# An antibody Fv against the helical face of Golgi-associated PDZ and coiled-coil motif-containing protein

The surface covered by this antibody Fv was almost entirely helical, with a hydrophobic patch bordered by charged side chains and a neighboring stretch rich in alanine, threonine and glutamine. It belonged to Golgi-associated PDZ and coiled-coil motif-containing protein, of which the sequence here may be a single domain. All the complexes were modeled, and every binding outcome was predicted from them rather than measured.

Target sequence: MAIGTTGIQWLDLLESEFDKSFVDLDMLIGEVDEDQIEIIYAARQKLTALSTAFAQLSHKSQVVFENSMKLEDRQLFAAKNRDERTFVLDASRYF

Starting Fv: VH: EVTLKESGPALVKPTQTLTLTCTFSGFSMSTEPVFAGWIRQPPGKALEWLANINPSNLKVYNPSLKNRLTISKDTSKNQVVLTMTNMDPVDTATYYCARIRFSGMDVWGQGTMVTVSS VL: DIQMTQSPSSLSASVGDRVTITCLASEDIAGALAWYQQKPGKAPKLLIYAADVLKSGVPSRFSGSGSGTDYTLTISSLQPEDFATYYCQQYYGLLFTFGGGTKVEIK

A model of the two together, with the target as the first chain:
Amino acid sequence: MAIGTTGIQWLDLLESEFDKSFVDLDMLIGEVDEDQIEIIYAARQKLTALSTAFAQLSHKSQVVFENSMKLEDRQLFAAKNRDERTFVLDASRYF
Amino acid sequence: EVTLKESGPALVKPTQTLTLTCTFSGFSMSTEPVFAGWIRQPPGKALEWLANINPSNLKVYNPSLKNRLTISKDTSKNQVVLTMTNMDPVDTATYYCARIRFSGMDVWGQGTMVTVSS
Amino acid sequence: DIQMTQSPSSLSASVGDRVTITCLASEDIAGALAWYQQKPGKAPKLLIYAADVLKSGVPSRFSGSGSGTDYTLTISSLQPEDFATYYCQQYYGLLFTFGGGTKVEIK
Repeated sequence: MAIGTTGIQWLDLLESEFDKSFVDLDMLIGEVDEDQIEIIYAARQKLTALSTAFAQLSHKSQVVFENSMKLEDRQLFAAKNRDERTFVLDASRYF
Repeated sequence: EVTLKESGPALVKPTQTLTLTCTFSGFSMSTEPVFAGWIRQPPGKALEWLANINPSNLKVYNPSLKNRLTISKDTSKNQVVLTMTNMDPVDTATYYCARIRFSGMDVWGQGTMVTVSS
Repeated sequence: DIQMTQSPSSLSASVGDRVTITCLASEDIAGALAWYQQKPGKAPKLLIYAADVLKSGVPSRFSGSGSGTDYTLTISSLQPEDFATYYCQQYYGLLFTFGGGTKVEIK
């Protein structure tokens, strides 16, 4: 995850907040007693699994958003080049 | 933009201790926790992970080398340091440092070649 | 310690070919898998993380897939600049492990 890689401001902010929470949780896990090393390893593995899922969701969200913007641009272009025709957006293209 | 640069000796004699320094630019360890690691690559061979230092300052070492490695950070100098004891000719490699995010090792230094020769 | 078995160790291909590289993890790594490209004399460059997420600026001909223990890097149409060595790397938990690498050469 890197701030600014998506180009979408609200998604960039969400990724930044996720990174901050990731670091905070890693630091809390680091406070666990050394005698609990198996729990520490397991906790960090689960933290990695959560961050992997977040990365995949963040990426999918960006793709959906970009496709939505492309469709909106097509609709606006068609409206400007077509004076009386209505461009009907088929919702099934989004889902 | 974050960049990393390794520095240290190009030539080390067997049994000596190697100290490598990774200097961060475009990133301040005084304001942001660092997650960084060291990786080496013998000539013509695969990458081998050596050690990480986590944001929590947890230090993790390759188990096959753990008694020889020490990783640390110097926040005031914006540096991560690796020390490797009892060097041997088989330790001849290019040594890299890298920044770690939950998205992998996303920034690498250019690497520094260390030759161990008797 | 999680072992990564990468195959093949080398391959020869022509420009335009579809290339597939495989990594097998010795245990479930929950998609915490990255792919790196390394050209001679250069540092590795991150291509893919989280098994299938392309890093910004990486060409769309690169793709990753897999879950659990089985992971794949695919180059859909090989280009001259893609001749390099590719490494997988697991980052599940504390101990990182690289695969042995795959050298991709021009036929």

H: and L: mark the binder's heavy and light chains, and residues without a prefix belong to the target. Numbering is sequential along each chain. Each step was made on, and compared with, the incumbent, meaning the best design up to that point.

## The hydrophobic patch and the surface around Thr48

Step 1 combined H:p.Phe102Val/L:p.Tyr92Lys. In CDR-H3, H:Phe102 had nestled among Phe18, Phe22, Ser51, Phe54 and Ala55, while L:Tyr92 in CDR-L3 lay against Gln45 and Thr48. The pair ranked worse. Valine reached only Phe22 and Ser51, and lysine hardly met the tyrosine's partners. Losing either broad aromatic surface could have been responsible.

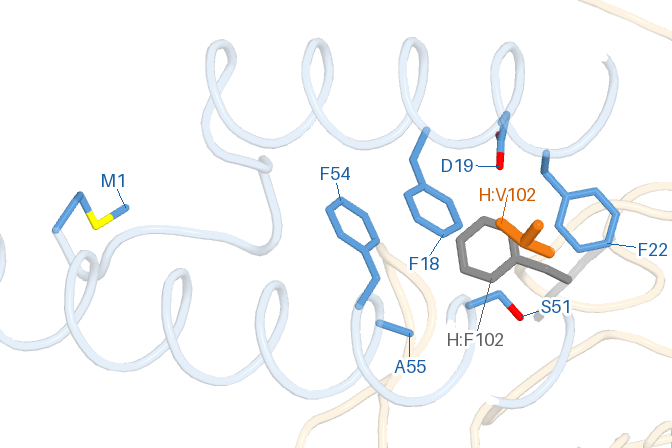
H:p.Phe102Val near Phe18, Phe22, Ser51, Phe54 and Ala55, with the old side chain gray, the new one orange and target residues blue. Throughout, dashed lines are the polar contacts of just the one model drawn; the text follows the consensus of the predictions, so the two can differ.

Step 2 tried L:p.Ala30Ile in CDR-L1, where alanine had grazed Ala49 and Thr52. The ranking was essentially unchanged, so the incumbent stayed. Isoleucine did rest against Ala49, but that small hydrophobic contact apparently added little.

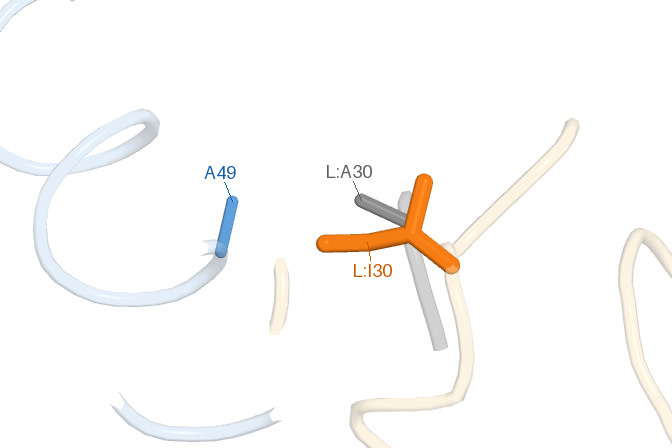
L:p.Ala30Ile beside target Ala49.

In step 3, H:p.Leu58Ala shortened a CDR-H2 side chain that had leaned on Arg44. It ranked about level with the incumbent and was not kept. Alanine scarcely reached Arg44, while H:Phe35 gained contact with Phe22. Either the leucine mattered little or the new contact compensated.

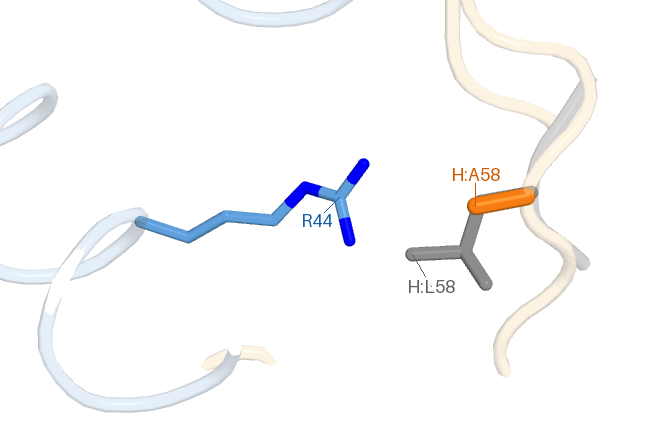
H:p.Leu58Ala beside target Arg44.

Step 4 was H:p.Leu58Val/L:p.Tyr91Asn, replacing the same leucine on Arg44 and a CDR-L3 tyrosine that covered Thr48. This design ranked worse. Valine maintained the Arg44 contact, whereas asparagine only brushed Thr48. Since H:Leu58 had tolerated alanine, the missing tyrosine ring was the likelier cause, though it was not tested alone.

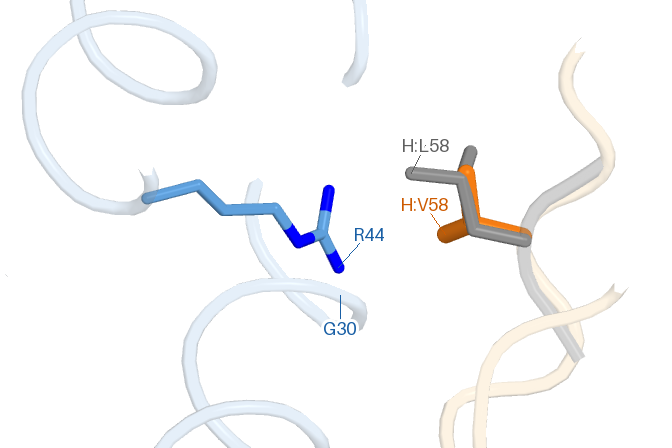
H:p.Leu58Val with target Gly30 and Arg44.

Step 5 introduced H:p.Ser103Tyr in CDR-H3, where serine had only skimmed Met1. The ranking held steady and the substitution was dropped. Tyrosine found no lasting partner, suggesting that this position offered little access to the target.

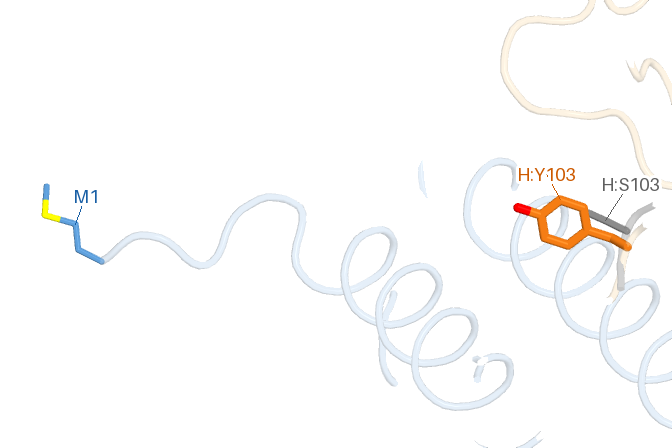
H:p.Ser103Tyr near target Met1.

## CDR-L2 and the Gln56 region

Step 6 paired L:p.Gly31Arg/L:p.Val53Thr. The CDR-L1 glycine had been just within reach of Thr52, and the CDR-L2 valine had sat against Gln56 and His59. The result ranked worse. Arginine contacted and hydrogen-bonded to Gln56, and L:Ser56 gained a hydrogen bond to the Thr5 backbone, but threonine retained only His59. The new polar contacts may not have repaid the cost of shedding water and losing valine's packing.

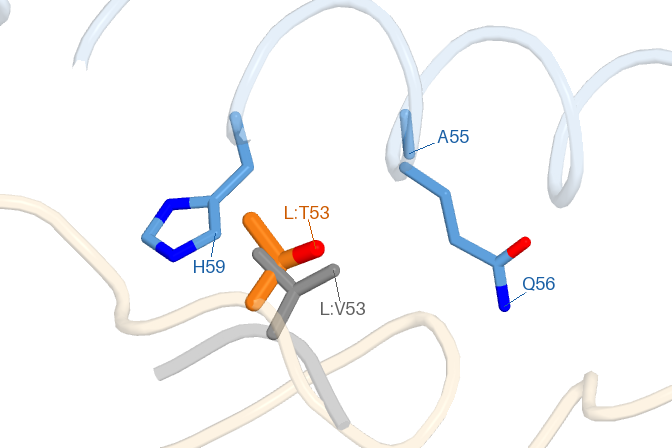
L:p.Val53Thr with target Ala55, Gln56 and His59.

Step 7 made L:p.Ala50Gln/L:p.Val53Gln, both in CDR-L2. L:Ala50 had rested on Thr52 and made a backbone hydrogen bond to Gln56, beside the valine on Gln56 and His59. The design ranked far worse. No reliable bound arrangement emerged, so new contacts could not be read. Crowding by the longer side chains was one plausible explanation.

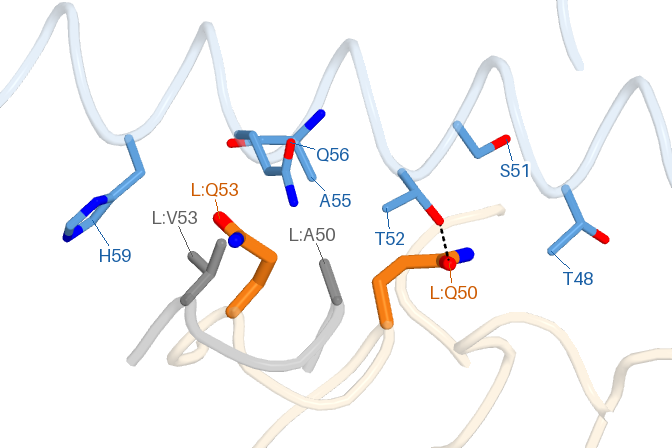
The L:p.Ala50Gln/L:p.Val53Gln sites near target Thr52, Ala55, Gln56 and His59.

## Loops facing Met27 and Gln45

In step 8, the substitutions were H:p.Pro55Trp/H:p.Ile100Thr. The CDR-H2 proline had touched Val23 and Asp26, while the CDR-H3 isoleucine had no persistent target contact. The pair ranked better and became the incumbent. Tryptophan lay over Asp26 and Met27, and L:Ala30 settled against Ala49, although H:Ser56 lost its hydrogen bonds and packing with Asp26. Threonine also stayed off the target. The gain might have come from tryptophan's larger surface or from an indirect effect of threonine on loop shape.

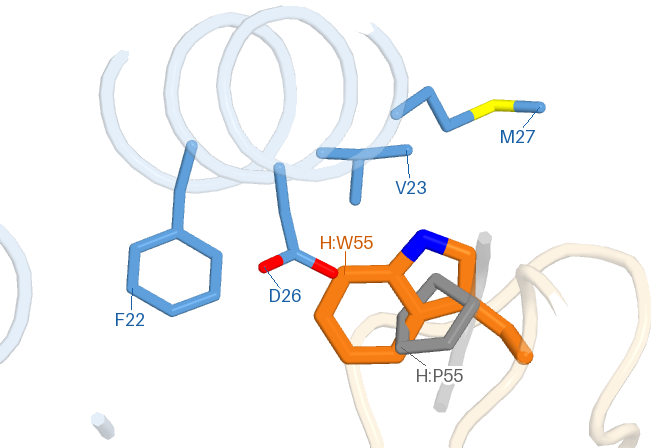
H:p.Pro55Trp with target Phe22, Val23, Asp26 and Met27.

Step 9 tested H:p.Arg101Val/L:p.Gly93Trp. The CDR-H3 arginine had no stable target partner, and the CDR-L3 glycine hydrogen-bonded through its backbone to Thr48. Together they ranked worse. Valine grazed Met1, and tryptophan met Gln45 without preserving the Thr48 bond. H:Ser56 and H:Phe102 gained contacts, but L:Ala30 left Ala49 and L:Val53 left Gln56. Bulk in place of glycine may have shifted how the Fv sat.

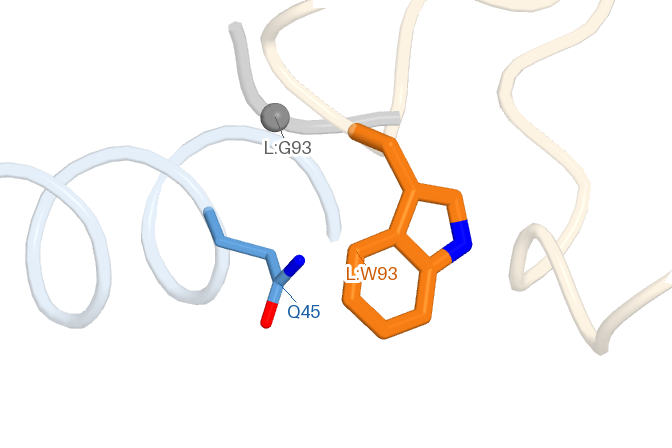
L:p.Gly93Trp beside target Gln45, with the old binder laid onto the new pose.

## The light chain along Thr48 to His59

Step 10 brought L:p.Ala32Asn/L:p.Ala50His. L:Ala32 in CDR-L1 had lightly touched Thr48 and Thr52, while L:Ala50 engaged Thr52 and Gln56. This combination ranked far worse, and the model could not place it with confidence. As in step 7, a larger residue at L:50 may not have fitted, although each case included another substitution.

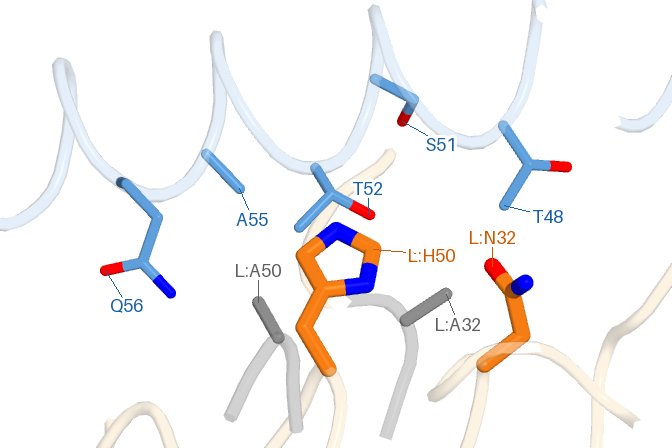
The L:p.Ala32Asn/L:p.Ala50His sites near target Thr48, Thr52 and Gln56.

Step 11, L:p.Ala50Gly, removed just the methyl group that had rested on Thr52. It ranked worse. The backbone hydrogen bond to Gln56 survived, but the Thr52 packing disappeared. Alanine thus seemed to fill a small space that glycine left empty, and glycine may also have loosened the loop.

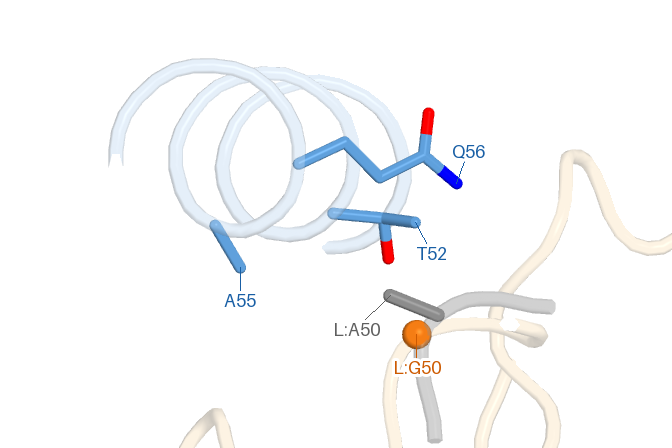
L:p.Ala50Gly with target Thr52, Ala55 and Gln56.

For step 12, L:p.Val53Leu/L:p.Tyr92Leu replaced the valine on Gln56 and His59 and the tyrosine on Gln45 and Thr48. The variant ranked far worse. Without a trustworthy pose, contacts could not explain why. Both sites remained hydrophobic, so shape probably mattered at one or both.

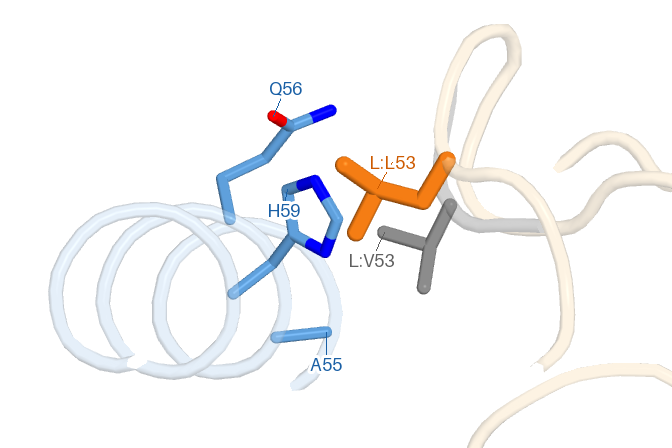
The L:p.Val53Leu site near target Ala55, Gln56 and His59.

## The heavy chain around Phe22 and Asp26

Step 13 combined H:p.Phe35Tyr/H:p.Asn54Leu. The CDR-H1 phenylalanine had made only glancing contact with Arg44, as had the CDR-H2 asparagine with Asp26 and Arg44. The design ranked better, and both substitutions were carried forward. Tyrosine pressed against Asp26 and hydrogen-bonded to it, while H:Leu54 took over the Arg44 contact from H:Leu58. A phenolic hydroxyl is a good donor for a carboxylate and plausibly helped, but the substitutions were not separated.

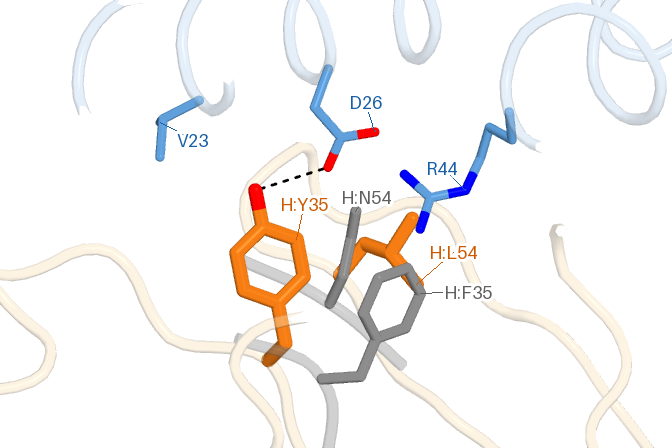
H:p.Phe35Tyr/H:p.Asn54Leu with target Val23, Asp26 and Arg44.

Step 14, H:p.Trp55Pro, put the original proline back where tryptophan had been lying on Met27. It ranked better and replaced the incumbent. Proline hardly reached Met27 and H:Leu54 lost its packing on Arg44, but H:Tyr35 gained Phe22 and the L:Gly93 backbone hydrogen-bonded to Arg44. With H:Tyr35 and H:Leu54 present, the compact proline may have let neighboring loops seat more closely. This also cautioned against crediting tryptophan for step 8.

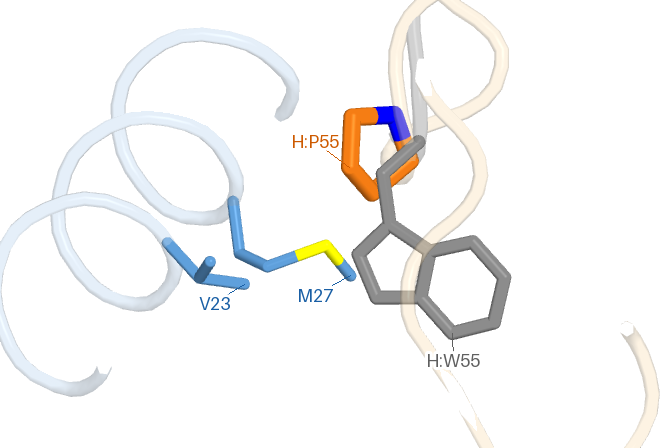
H:p.Trp55Pro with target Val23 and Met27.

Step 15 tried H:p.Tyr35Trp/L:p.Leu94Arg. The tyrosine had spanned Phe22, Val23 and its hydrogen-bond partner Asp26, and the CDR-L3 leucine had lain against Tyr41 and Arg44. The pair ranked worse. Tryptophan kept Val23 and the hydrogen bond but lost the other packing, while arginine retained Tyr41 and formed a salt bridge with Glu38. CDR-H2 gained contacts, yet the light chain lost interactions with Arg44, Thr48 and Ala49. The salt bridge apparently could not offset a poorer overall fit.

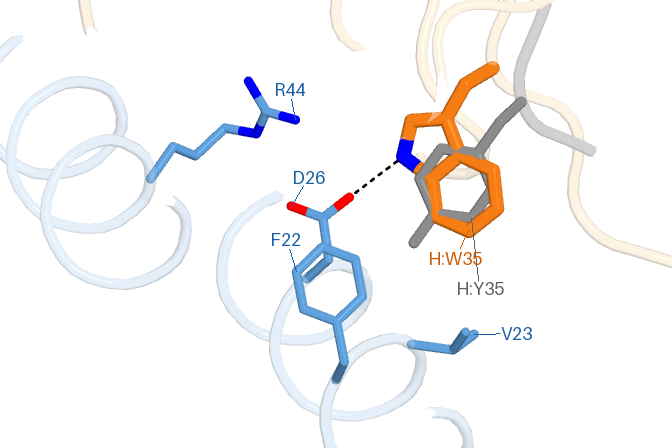
H:p.Tyr35Trp with target Phe22, Val23, Asp26 and Arg44.

Step 16 made H:p.Leu58Val/H:p.Phe102Ala. By then the leucine only brushed Ile40, and the phenylalanine contacted Met1, Asp19 and Phe22. Against the incumbent, this ranked worse. Valine reached Gly30 and H:Leu54 regained Arg44, but alanine held only Phe22. H:Tyr35 also lost its packing on Asp26, and L:Gly93 its bond to Arg44. Removing the ring was the likelier cause, consistent with step 1, although neither step isolated it.

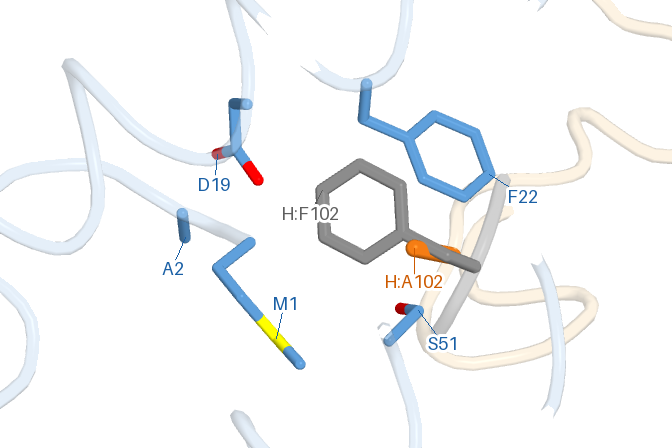
H:p.Phe102Ala near target Met1, Asp19 and Phe22.

## The interface as a whole

The best design came from step 14 and ranked far better than the start in predicted binding. It carried H:p.Phe35Tyr/H:p.Asn54Leu/H:p.Ile100Thr with an unchanged light chain, and its interface was modeled with confidence.

Final Fv: VH: EVTLKESGPALVKPTQTLTLTCTFSGFSMSTEPVYAGWIRQPPGKALEWLANILPSNLKVYNPSLKNRLTISKDTSKNQVVLTMTNMDPVDTATYYCARTRFSGMDVWGQGTMVTVSS VL: DIQMTQSPSSLSASVGDRVTITCLASEDIAGALAWYQQKPGKAPKLLIYAADVLKSGVPSRFSGSGSGTDYTLTISSLQPEDFATYYCQQYYGLLFTFGGGTKVEIK

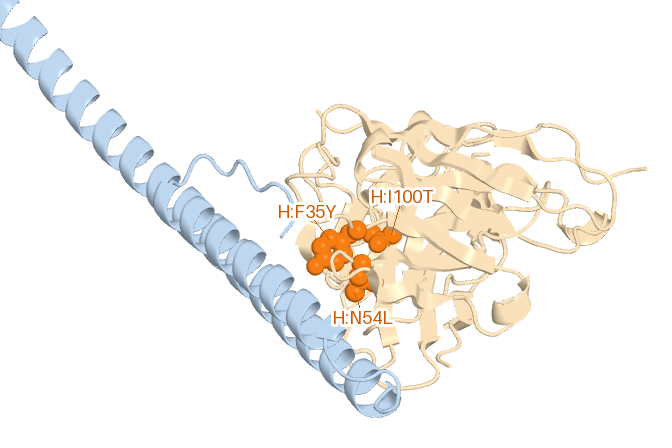
The final complex, with the target pale blue, the binder pale orange and side chains that differ from the start as orange spheres.

On the heavy chain, the predictions favored aromatic rings around target Phe22: phenylalanine at H:102, and tyrosine at H:35, where it also hydrogen-bonded to Asp26. Around them, H:Pro33 met Val23, H:Ser56 met Met27, and H:Arg101 formed a salt bridge with Asp19. Proline was preferred to tryptophan at H:55 in the final setting, while the individual roles of H:Leu54 and H:Thr100 remained unresolved.

On the light chain, they favored a close fit along the helix. That meant alanine at L:50 against Thr52, valine at L:53 by Gln56 and His59, tyrosines at L:91 and L:92 over Thr48, glycine at L:93 for backbone hydrogen bonds, and leucine at L:94 against Tyr41 and Arg44. Of these, only L:50 was tested alone.

Single substitutions at L:30, H:58 and H:103 offered little. The predictions argued against designs that stripped the contacting aromatic rings or traded packing for new polar contacts, and most strongly against those that included a larger side chain at L:50 or L:53.